The target is the CRISPR-associated endoribonuclease Cas2 from Pseudomonadota.

Target sequence: MPRAEMLMVFTYDVSQDRKRRRVARILEGAATRVQYSVFEARLSEQRAAALAQRVAAELAPGDSLRVYAIGASGETRTRTYDDAAPIEPPGNYWIV

Starting binder sequence: NAVLRVFYIDEGAPPEEVLEFFLRELDRLGERIARRAPSMSPGERRRALRSYVTTAEDERAVFLIYLRRWRRRNQ

Backbone model:
């Protein structure tokens, strides 16, 4: 069974101009820009996690990526991850 | 270290609850900046303030995306 898609909104805060442009290029290939640093796409959690991992690989200390998964059933909640790690789709959170 | 935050937002949540959630997340960011402010250089403070404003603008954009979808579902 294909996994349910949700509206995923990616926002980022990247200090270095070259890295910021690279992040934007990655997201432009997979999503639609809504604002300077805000992109959206309908994606499964697994595909959103993979895209987030590609973006996270470009981040430096002090940078951040925030992903909003809209449409999940359940209560609104937050997960925070320091130190980049591979994103695993299942479970209740993503690890970057 | 870089930070990834993932937020799950239930489409059934009333918009005021989602707005309160975003405002709380913004408050937490402000608190983190305030805790570090005594040790920041002027340049670091300017960057932190810019980051705060940018985050607020981005959360506003996400909230408007959510609000449009919520209205469609409830009309």
């Amino acid at each position: 069974m294909p996994r349910a898609e949700m509206l995923m909104v990616f926002t980022y805060d990247v200090s270095q101009d070259r890295k910021r442009r690279r992040v934007a290029r990655i997201l432009e290939g997979a999503a639609t820009r809504v604002q300077y640093s805000v992109f959206e796409a309908r994606l499964s959690e697994q595909r959103a996690a993979a895209l987030a991992q590609r973006v996270a690989a470009e981040l430096a200390p002090g940078d951040s990526l925030r992903v909003y998964a809209i449409g999940a059933s359940g209560e609104t909640r937050t997960r925070t991850y320091d130190d980049a790690a591979p994103i695993e789709p299942p479970g209740n959170y993503w690890i970057v | 270290n870089a930070v990834l935050r993932v937020f799950y937002i239930d489409e059934g949540a009333p918009p005021e609850e989602v707005l309160e959630f975003f405002l709380r997340e913004l408050d937490r960011l402000g608190e983190r900046i305030a805790r570090r402010a005594p040790s920041m250089s002027p340049g670091e403070r300017r960057r932190a303030l810019r980051s705060y404003v940018t985050t607020a603008e981005d959360e506003r954009a996400v909230f408007l995306i959510y609000l449009r979808r919520w209205r469609r579902r409830n009309q």

All structures here are computed, and every effect on binding is judged from a prediction of the interface rather than measured.

## Round 1: N1→H/A2→M

N1→H/A2→M, in the binder's N-terminal loop, is predicted to impair binding severely, so the starting design remains the reference. H1 stays against target D83 but loses the backbone hydrogen bond to target G62, while M2 keeps target L59 and also reaches D83. Farther away, binder S51 loses its hydrogen bond to target D13. The extra packing apparently does not repay the lost bonds.

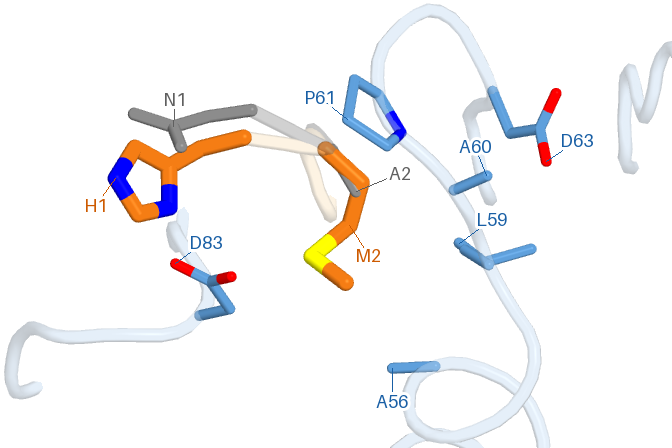
N1→H/A2→M near target L59, D63 and D83, with old side chains gray, new ones orange and target residues blue. The close-ups each come from a single predicted structure, whose polar contacts are dashed; the text follows the consensus of the predictions, so the two can differ.

## Round 2: F7→W/Y8→N

With F7→W/Y8→N in its strand, the design is expected to be a much weaker binder and is set aside. In the reference, F7 rests against target R66, Y68 and T78, while Y8 hydrogen-bonds to target E45 and touches A69, A72 and R77. The variant cannot be placed reliably. Tryptophan may crowd its site, or asparagine may be too short to replace tyrosine.

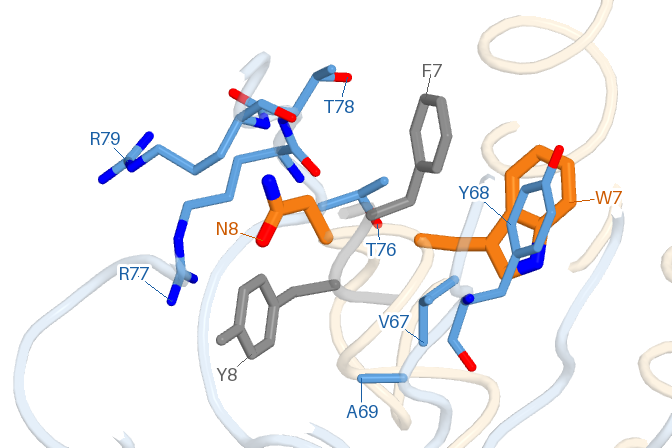
F7→W/Y8→N overlaid on the reference pose, near target Y68, A69, R77 and T78.

## Round 3: R5→Y/S51→N

R5→Y/S51→N, in the binder's strand and second helix, scores below the reference and is dropped. Y5 preserves backbone pairing with target L65 and V67 and contact with T80, and adds packing against R66. N51 only grazes target D13, where serine makes a hydrogen bond. That loss is a plausible cause, though neither substitution is tested alone.

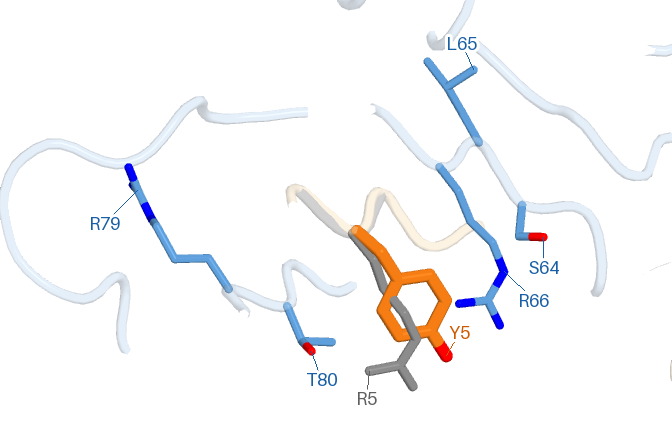
R5→Y beside target L65, R66 and T80.

## Round 4: R5→Q/A61→V

The pair R5→Q/A61→V is expected to reduce affinity sharply, leaving the reference unchanged. Binder R5 normally lies against target T80, and A61, on the second helix, against target Q35. No dependable pose emerges to show the new contacts. Glutamine removes a charge from the strand, while valine adds branched bulk that suits helices less well than alanine, and this round cannot separate the effects.

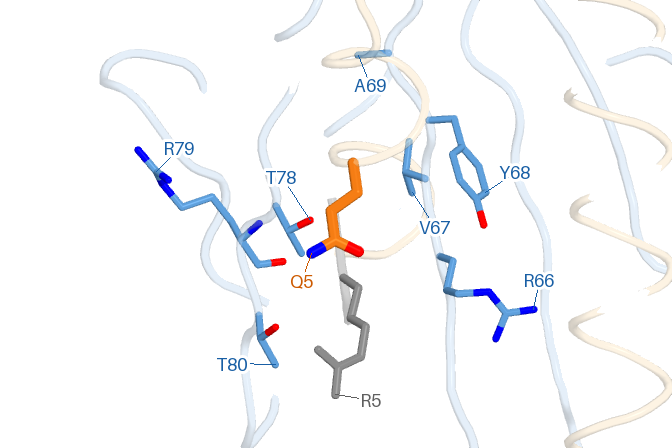
R5→Q superimposed on the reference pose, near target R66, V67 and T80.

## Round 5: F22→A/Y66→R

F22→A/Y66→R, in the binder's first and second helices, scores far below the reference and is discarded. The original rings cover target Y68 and I70, respectively, and the variant's placement is uncertain. Alanine removes most of one side chain and arginine brings charge toward a hydrophobic residue, so poorer nonpolar packing is a reasonable inference.

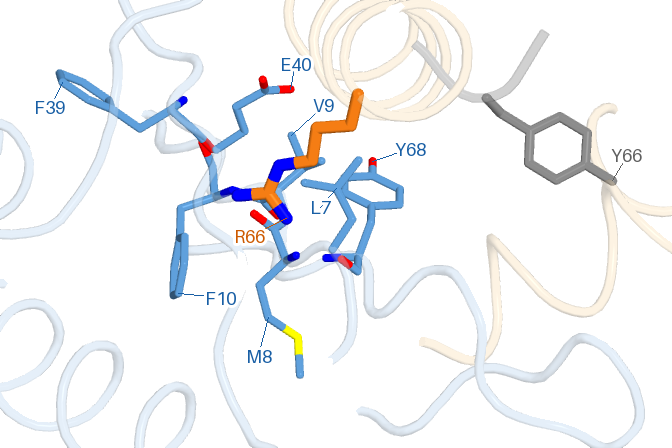
Y66→R laid onto the reference pose, with target L7, V9, E40 and Y68.

## Round 6: F21→V/E25→S

Substituting F21→V/E25→S in the binder's first helix is predicted to impair binding greatly, and the reference stands. F21 ordinarily leans on target T76 and R77, and E25 hydrogen-bonds to target T78. The variant has no trustworthy binding geometry, but both replacements are shorter and may fail to reach this stretch of the target.

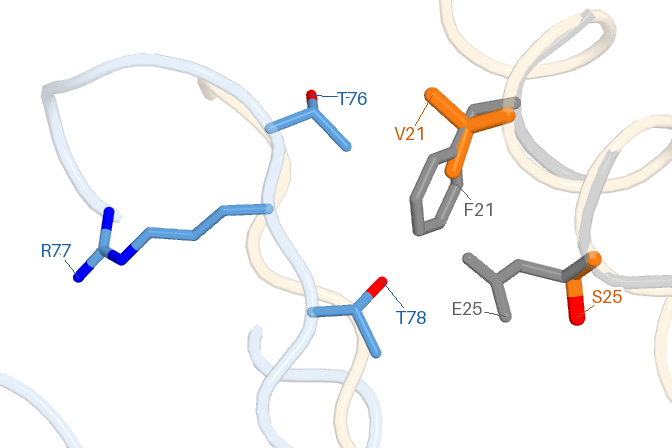
F21→V/E25→S overlaid on the reference pose beside target T76, R77 and T78.

## Round 7: R5→Q/R28→K

R5→Q/R28→K is expected to enhance affinity, and this design becomes the reference. Binder Q5 keeps the backbone pairing with target L65 and V67 and adds hydrogen bonds to R66 and T80. Position 28, in the first helix, has no persistent target contact with either side chain.

Glutamine is the likelier contributor, since it replaces a positive charge near target R66 with a hydrogen-bonding partner. Its presence here also casts suspicion on A61→V in round 4.

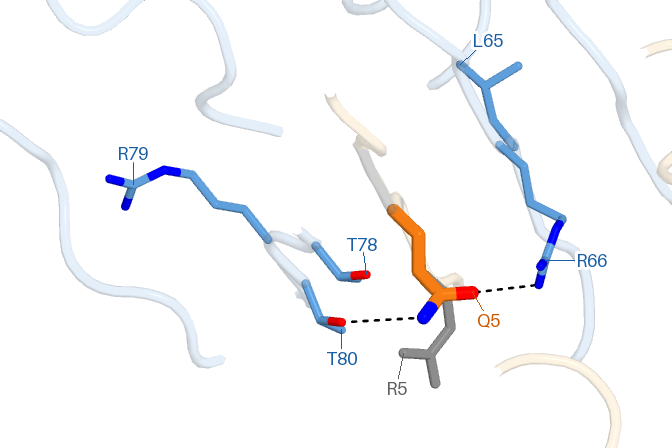
R5→Q among target L65, R66 and T80.

## Round 8: V3→T/Y66→H

The design carrying V3→T/Y66→H is expected to be a stronger binder and takes over as the reference. T3 retains valine's strand-friendly branching and its backbone bonds to target D63 and L65, while H66 only brushes target I70.

Binder A2 gains a backbone bond to target D83, and binder Y8 reaches target M6. Binder D58 and A61 lose their packing with target V38 and Q35. Threonine may suit the polar surroundings, but these mixed changes do not clearly explain the gain.

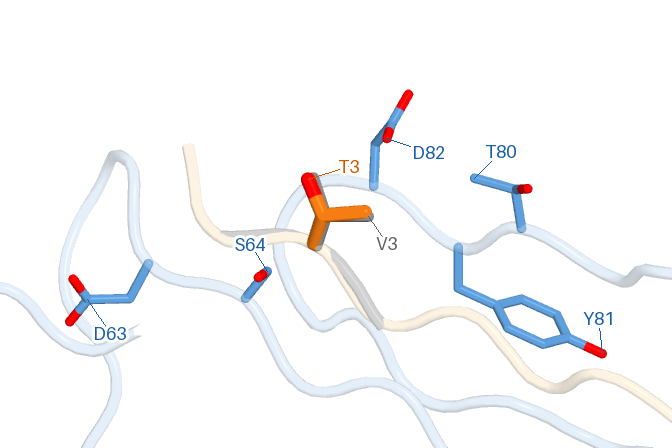
V3→T near target D63, S64 and D82.

## Round 9: L4→K/E11→A

For L4→K/E11→A, in the binder's strand and the following loop, affinity is expected to fall steeply, and neither substitution is kept. L4 nestles among target L65, Y81, I87 and V96, and E11 contacts target G71 and A72. Neither replacement holds a lasting contact. The pose shifts, separating binder V6 from target W94 and breaking binder Y8's bond to target E45. Placing charged lysine in a hydrophobic site is the most plausible problem.

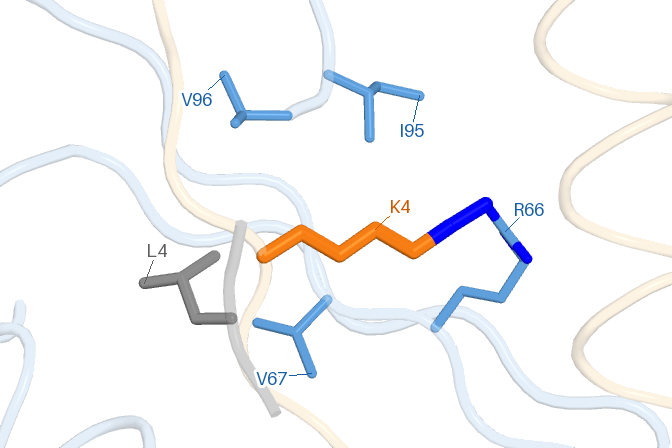
L4→K with the old binder laid onto the new pose, near target R66, V67, I95 and V96.

## Round 10: V6→F/V62→M

V6→F/V62→M scores far below the reference and goes no further. On the binder's strand, V6 touches target W94 and pairs with the backbone of R79. On the second helix, V62 sits against target V9 and Y68. The variant yields no reliable pose, so overcrowding of one or both compact sites is only a hypothesis.

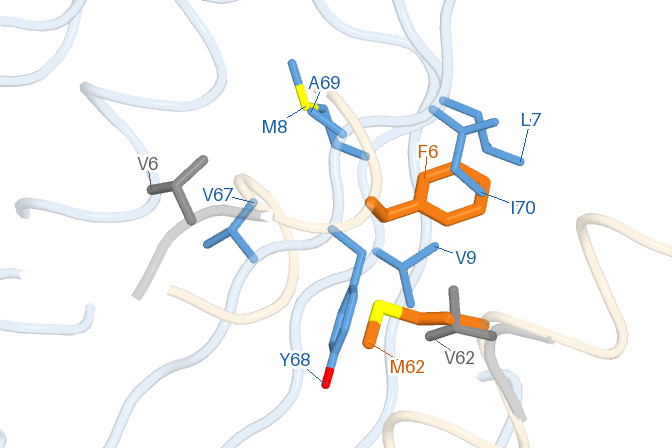
V6→F/V62→M superimposed on the reference pose, with target V9, V67, Y68 and I70.

## Round 11: F7→V/D10→Y

The strand substitutions F7→V/D10→Y are predicted to impair binding heavily and are not retained. V7 keeps its backbone pairing and touches target Y68 and T78, but no longer R66. Y10 trades aspartate's hydrogen bonds with target G74 and T76 for packing against A72. Binder Y8 also loses interactions with target R77 and W94, although binder Q5 gains a bond to target R66. Together with round 2, this suggests phenylalanine is well sized for position 7, though both rounds include another substitution.

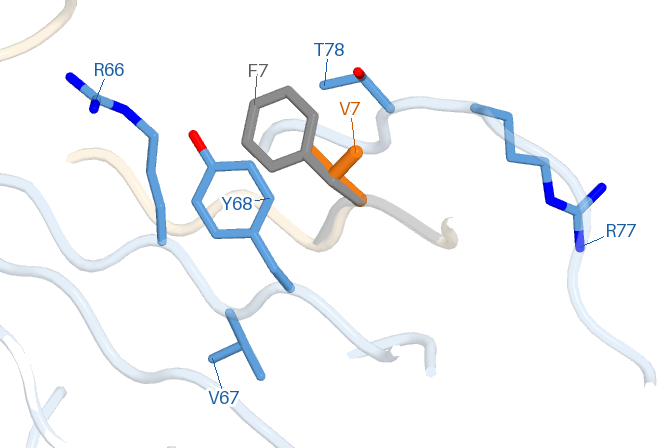
F7→V beside target R66, Y68 and T78.

## Round 12: V62→M/R69→F

With V62→M/R69→F in the second helix, a much weaker binder is expected, so the reference is unchanged. Binder R69 touches target L7 but lies near the like-charged R42. Phenylalanine would remove that repulsion, yet the variant cannot be positioned with confidence. V62→M is shared with round 10, which suggests methionine fits poorly against target V9 and Y68 and leaves the effect of F69 unknown.

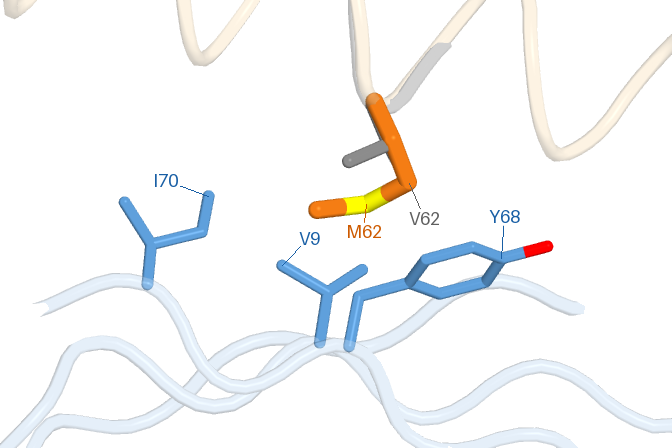
V62→M laid onto the reference pose beside target V9, Y68 and I70.

## Round 13: D10→N/A61→L

D10→N/A61→L is expected to reduce affinity greatly and is left behind. In the reference, binder D10 engages the target loop from G74 to T76, and binder A61 just skims target Q35. The variant's contacts cannot be read reliably. As in round 4, a larger residue at position 61 may lack room, although losing the charge at position 10 could also matter.

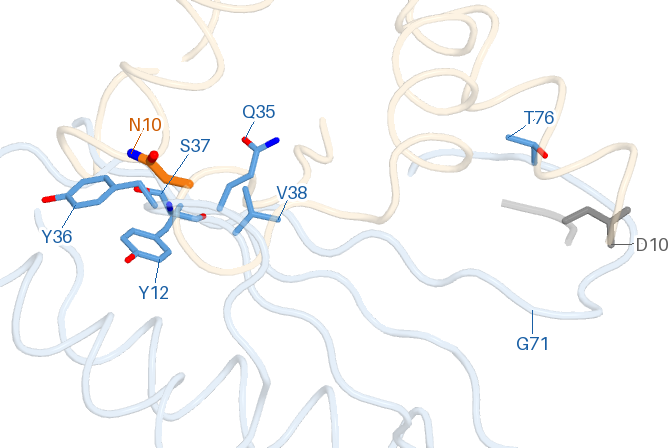
D10→N overlaid on the reference pose, with target residues including Q35, G71 and T76.

## Round 14: L49→A/D58→Q

L49→A/D58→Q, in the binder's second helix, is predicted to improve binding and gives the new reference. Position 49 makes no sustained target contact before or after. Q58 gives up the salt bridge to target R66 but keeps the hydrogen bond to T11, adds one to the Y12 backbone and meets V38.

Binder A61 and I65 gain packing with target Q35 and V34, and binder Q5 bonds to target R66, while binder Y8 leaves target M6. Glutamine's longer reach seems to outweigh the lost charge pair, though an indirect effect of A49 remains possible.

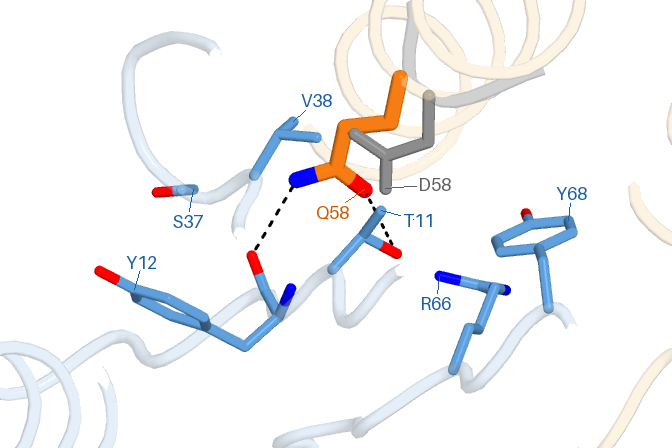
D58→Q among target T11, Y12, V38 and R66.

## Round 15: E25→N/T55→D

The helical substitutions E25→N/T55→D score below the reference and are not adopted. Binder D55 forms a salt bridge with target R66, replacing threonine's hydrogen bond and packing. The shorter N25 loses target T78, and nearby binder F21 loses target R77. The new charge pair apparently cannot offset a looser first helix.

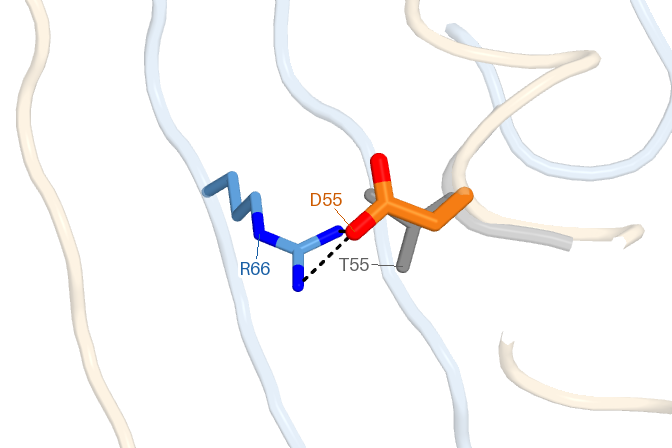
T55→D next to target R66.

## Round 16: Y8→L/Q58→A

A design with Y8→L/Q58→A is expected to be a far weaker binder, and the reference holds. L8 stays paired with target R77 but loses E45 and A69. A58 still touches target T11, without the hydrogen bonds to T11 and Y12 or the contact with V38. Both sites seem to need reach and a polar tip, which these aliphatic side chains lack.

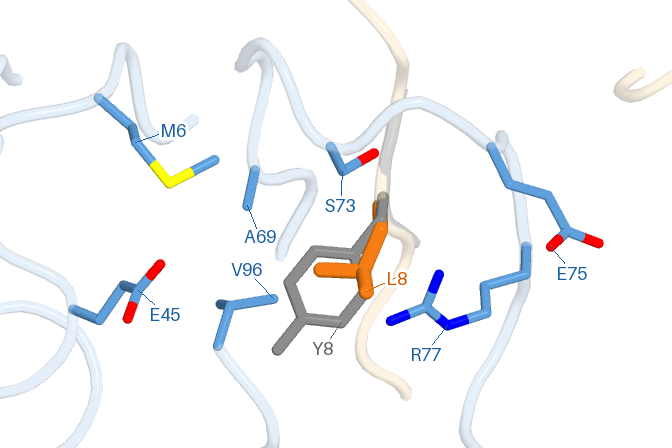
Y8→L near target E45, A69 and R77.

## Round 17: D10→S/F21→P

D10→S/F21→P is predicted to impair binding and is not carried forward. S10 keeps the bond to target T76 and hydrogen-bonds to the G74 backbone, whereas P21 loses the ring's contacts with target T76 and R77. Binder E11 and E25 also lose hydrogen bonds to target G71 and T78. Proline, which can distort a helix, is the more likely cause.

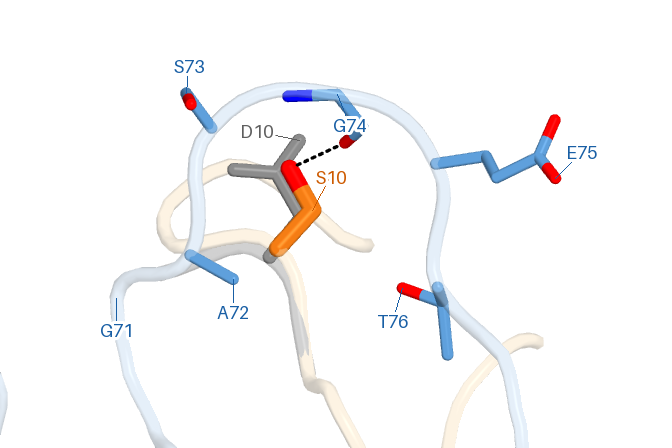
D10→S beside target G74, E75 and T76.

## The resulting design

The best design is the reference from round 14, carrying V3→T/R5→Q/R28→K/L49→A/D58→Q/Y66→H. It is expected to be a much stronger binder than the starting design, and its interface is modelled with confidence.

Final binder sequence: NATLQVFYIDEGAPPEEVLEFFLRELDKLGERIARRAPSMSPGERRRAARSYVTTAEQERAVFLIHLRRWRRRNQ

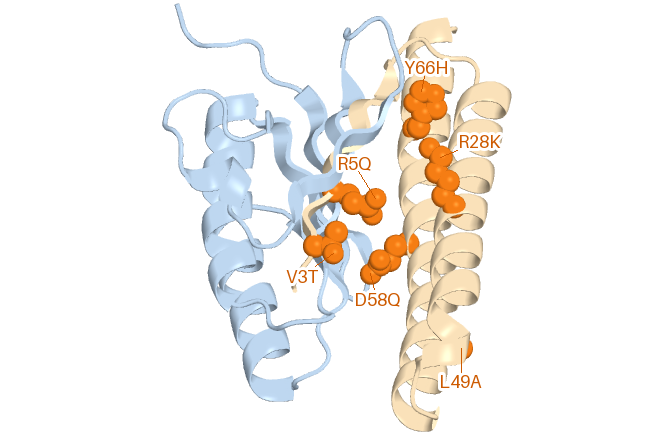
The final complex, with the target pale blue, the binder pale orange and side chains that differ from the start as orange spheres.

## What this target wants

The predictions favor a binder strand, spanning positions 3 to 10, that pairs with target D63 to G71 on one side and R77 to Y81 on the other. Along it, they favor hydrophobic L4, compact V6, aromatic F7, and Y8 with its hydroxyl reaching target E45. Neutral polar residues suit positions 3 and 5, with glutamine at 5 bridging target R66 and T80.

In the binder's first helix, the preferred residues are aromatic F21 and F22, with E25 long enough to reach target T78. In the second, the predictions favor S51 bonding to target D13, Q58 bonding to target T11 and Y12, a small residue at 61, and valine at 62 against target V9 and Y68.

The changes to avoid are charge at binder position 4, added bulk at 6, 61 or 62, removal of the rings at 7, 8, 21 or 22, and shorter side chains at 25. A salt bridge to target R66 is not enough in itself to improve predicted binding. Because every round combines substitutions, these preferences for individual positions remain inferences.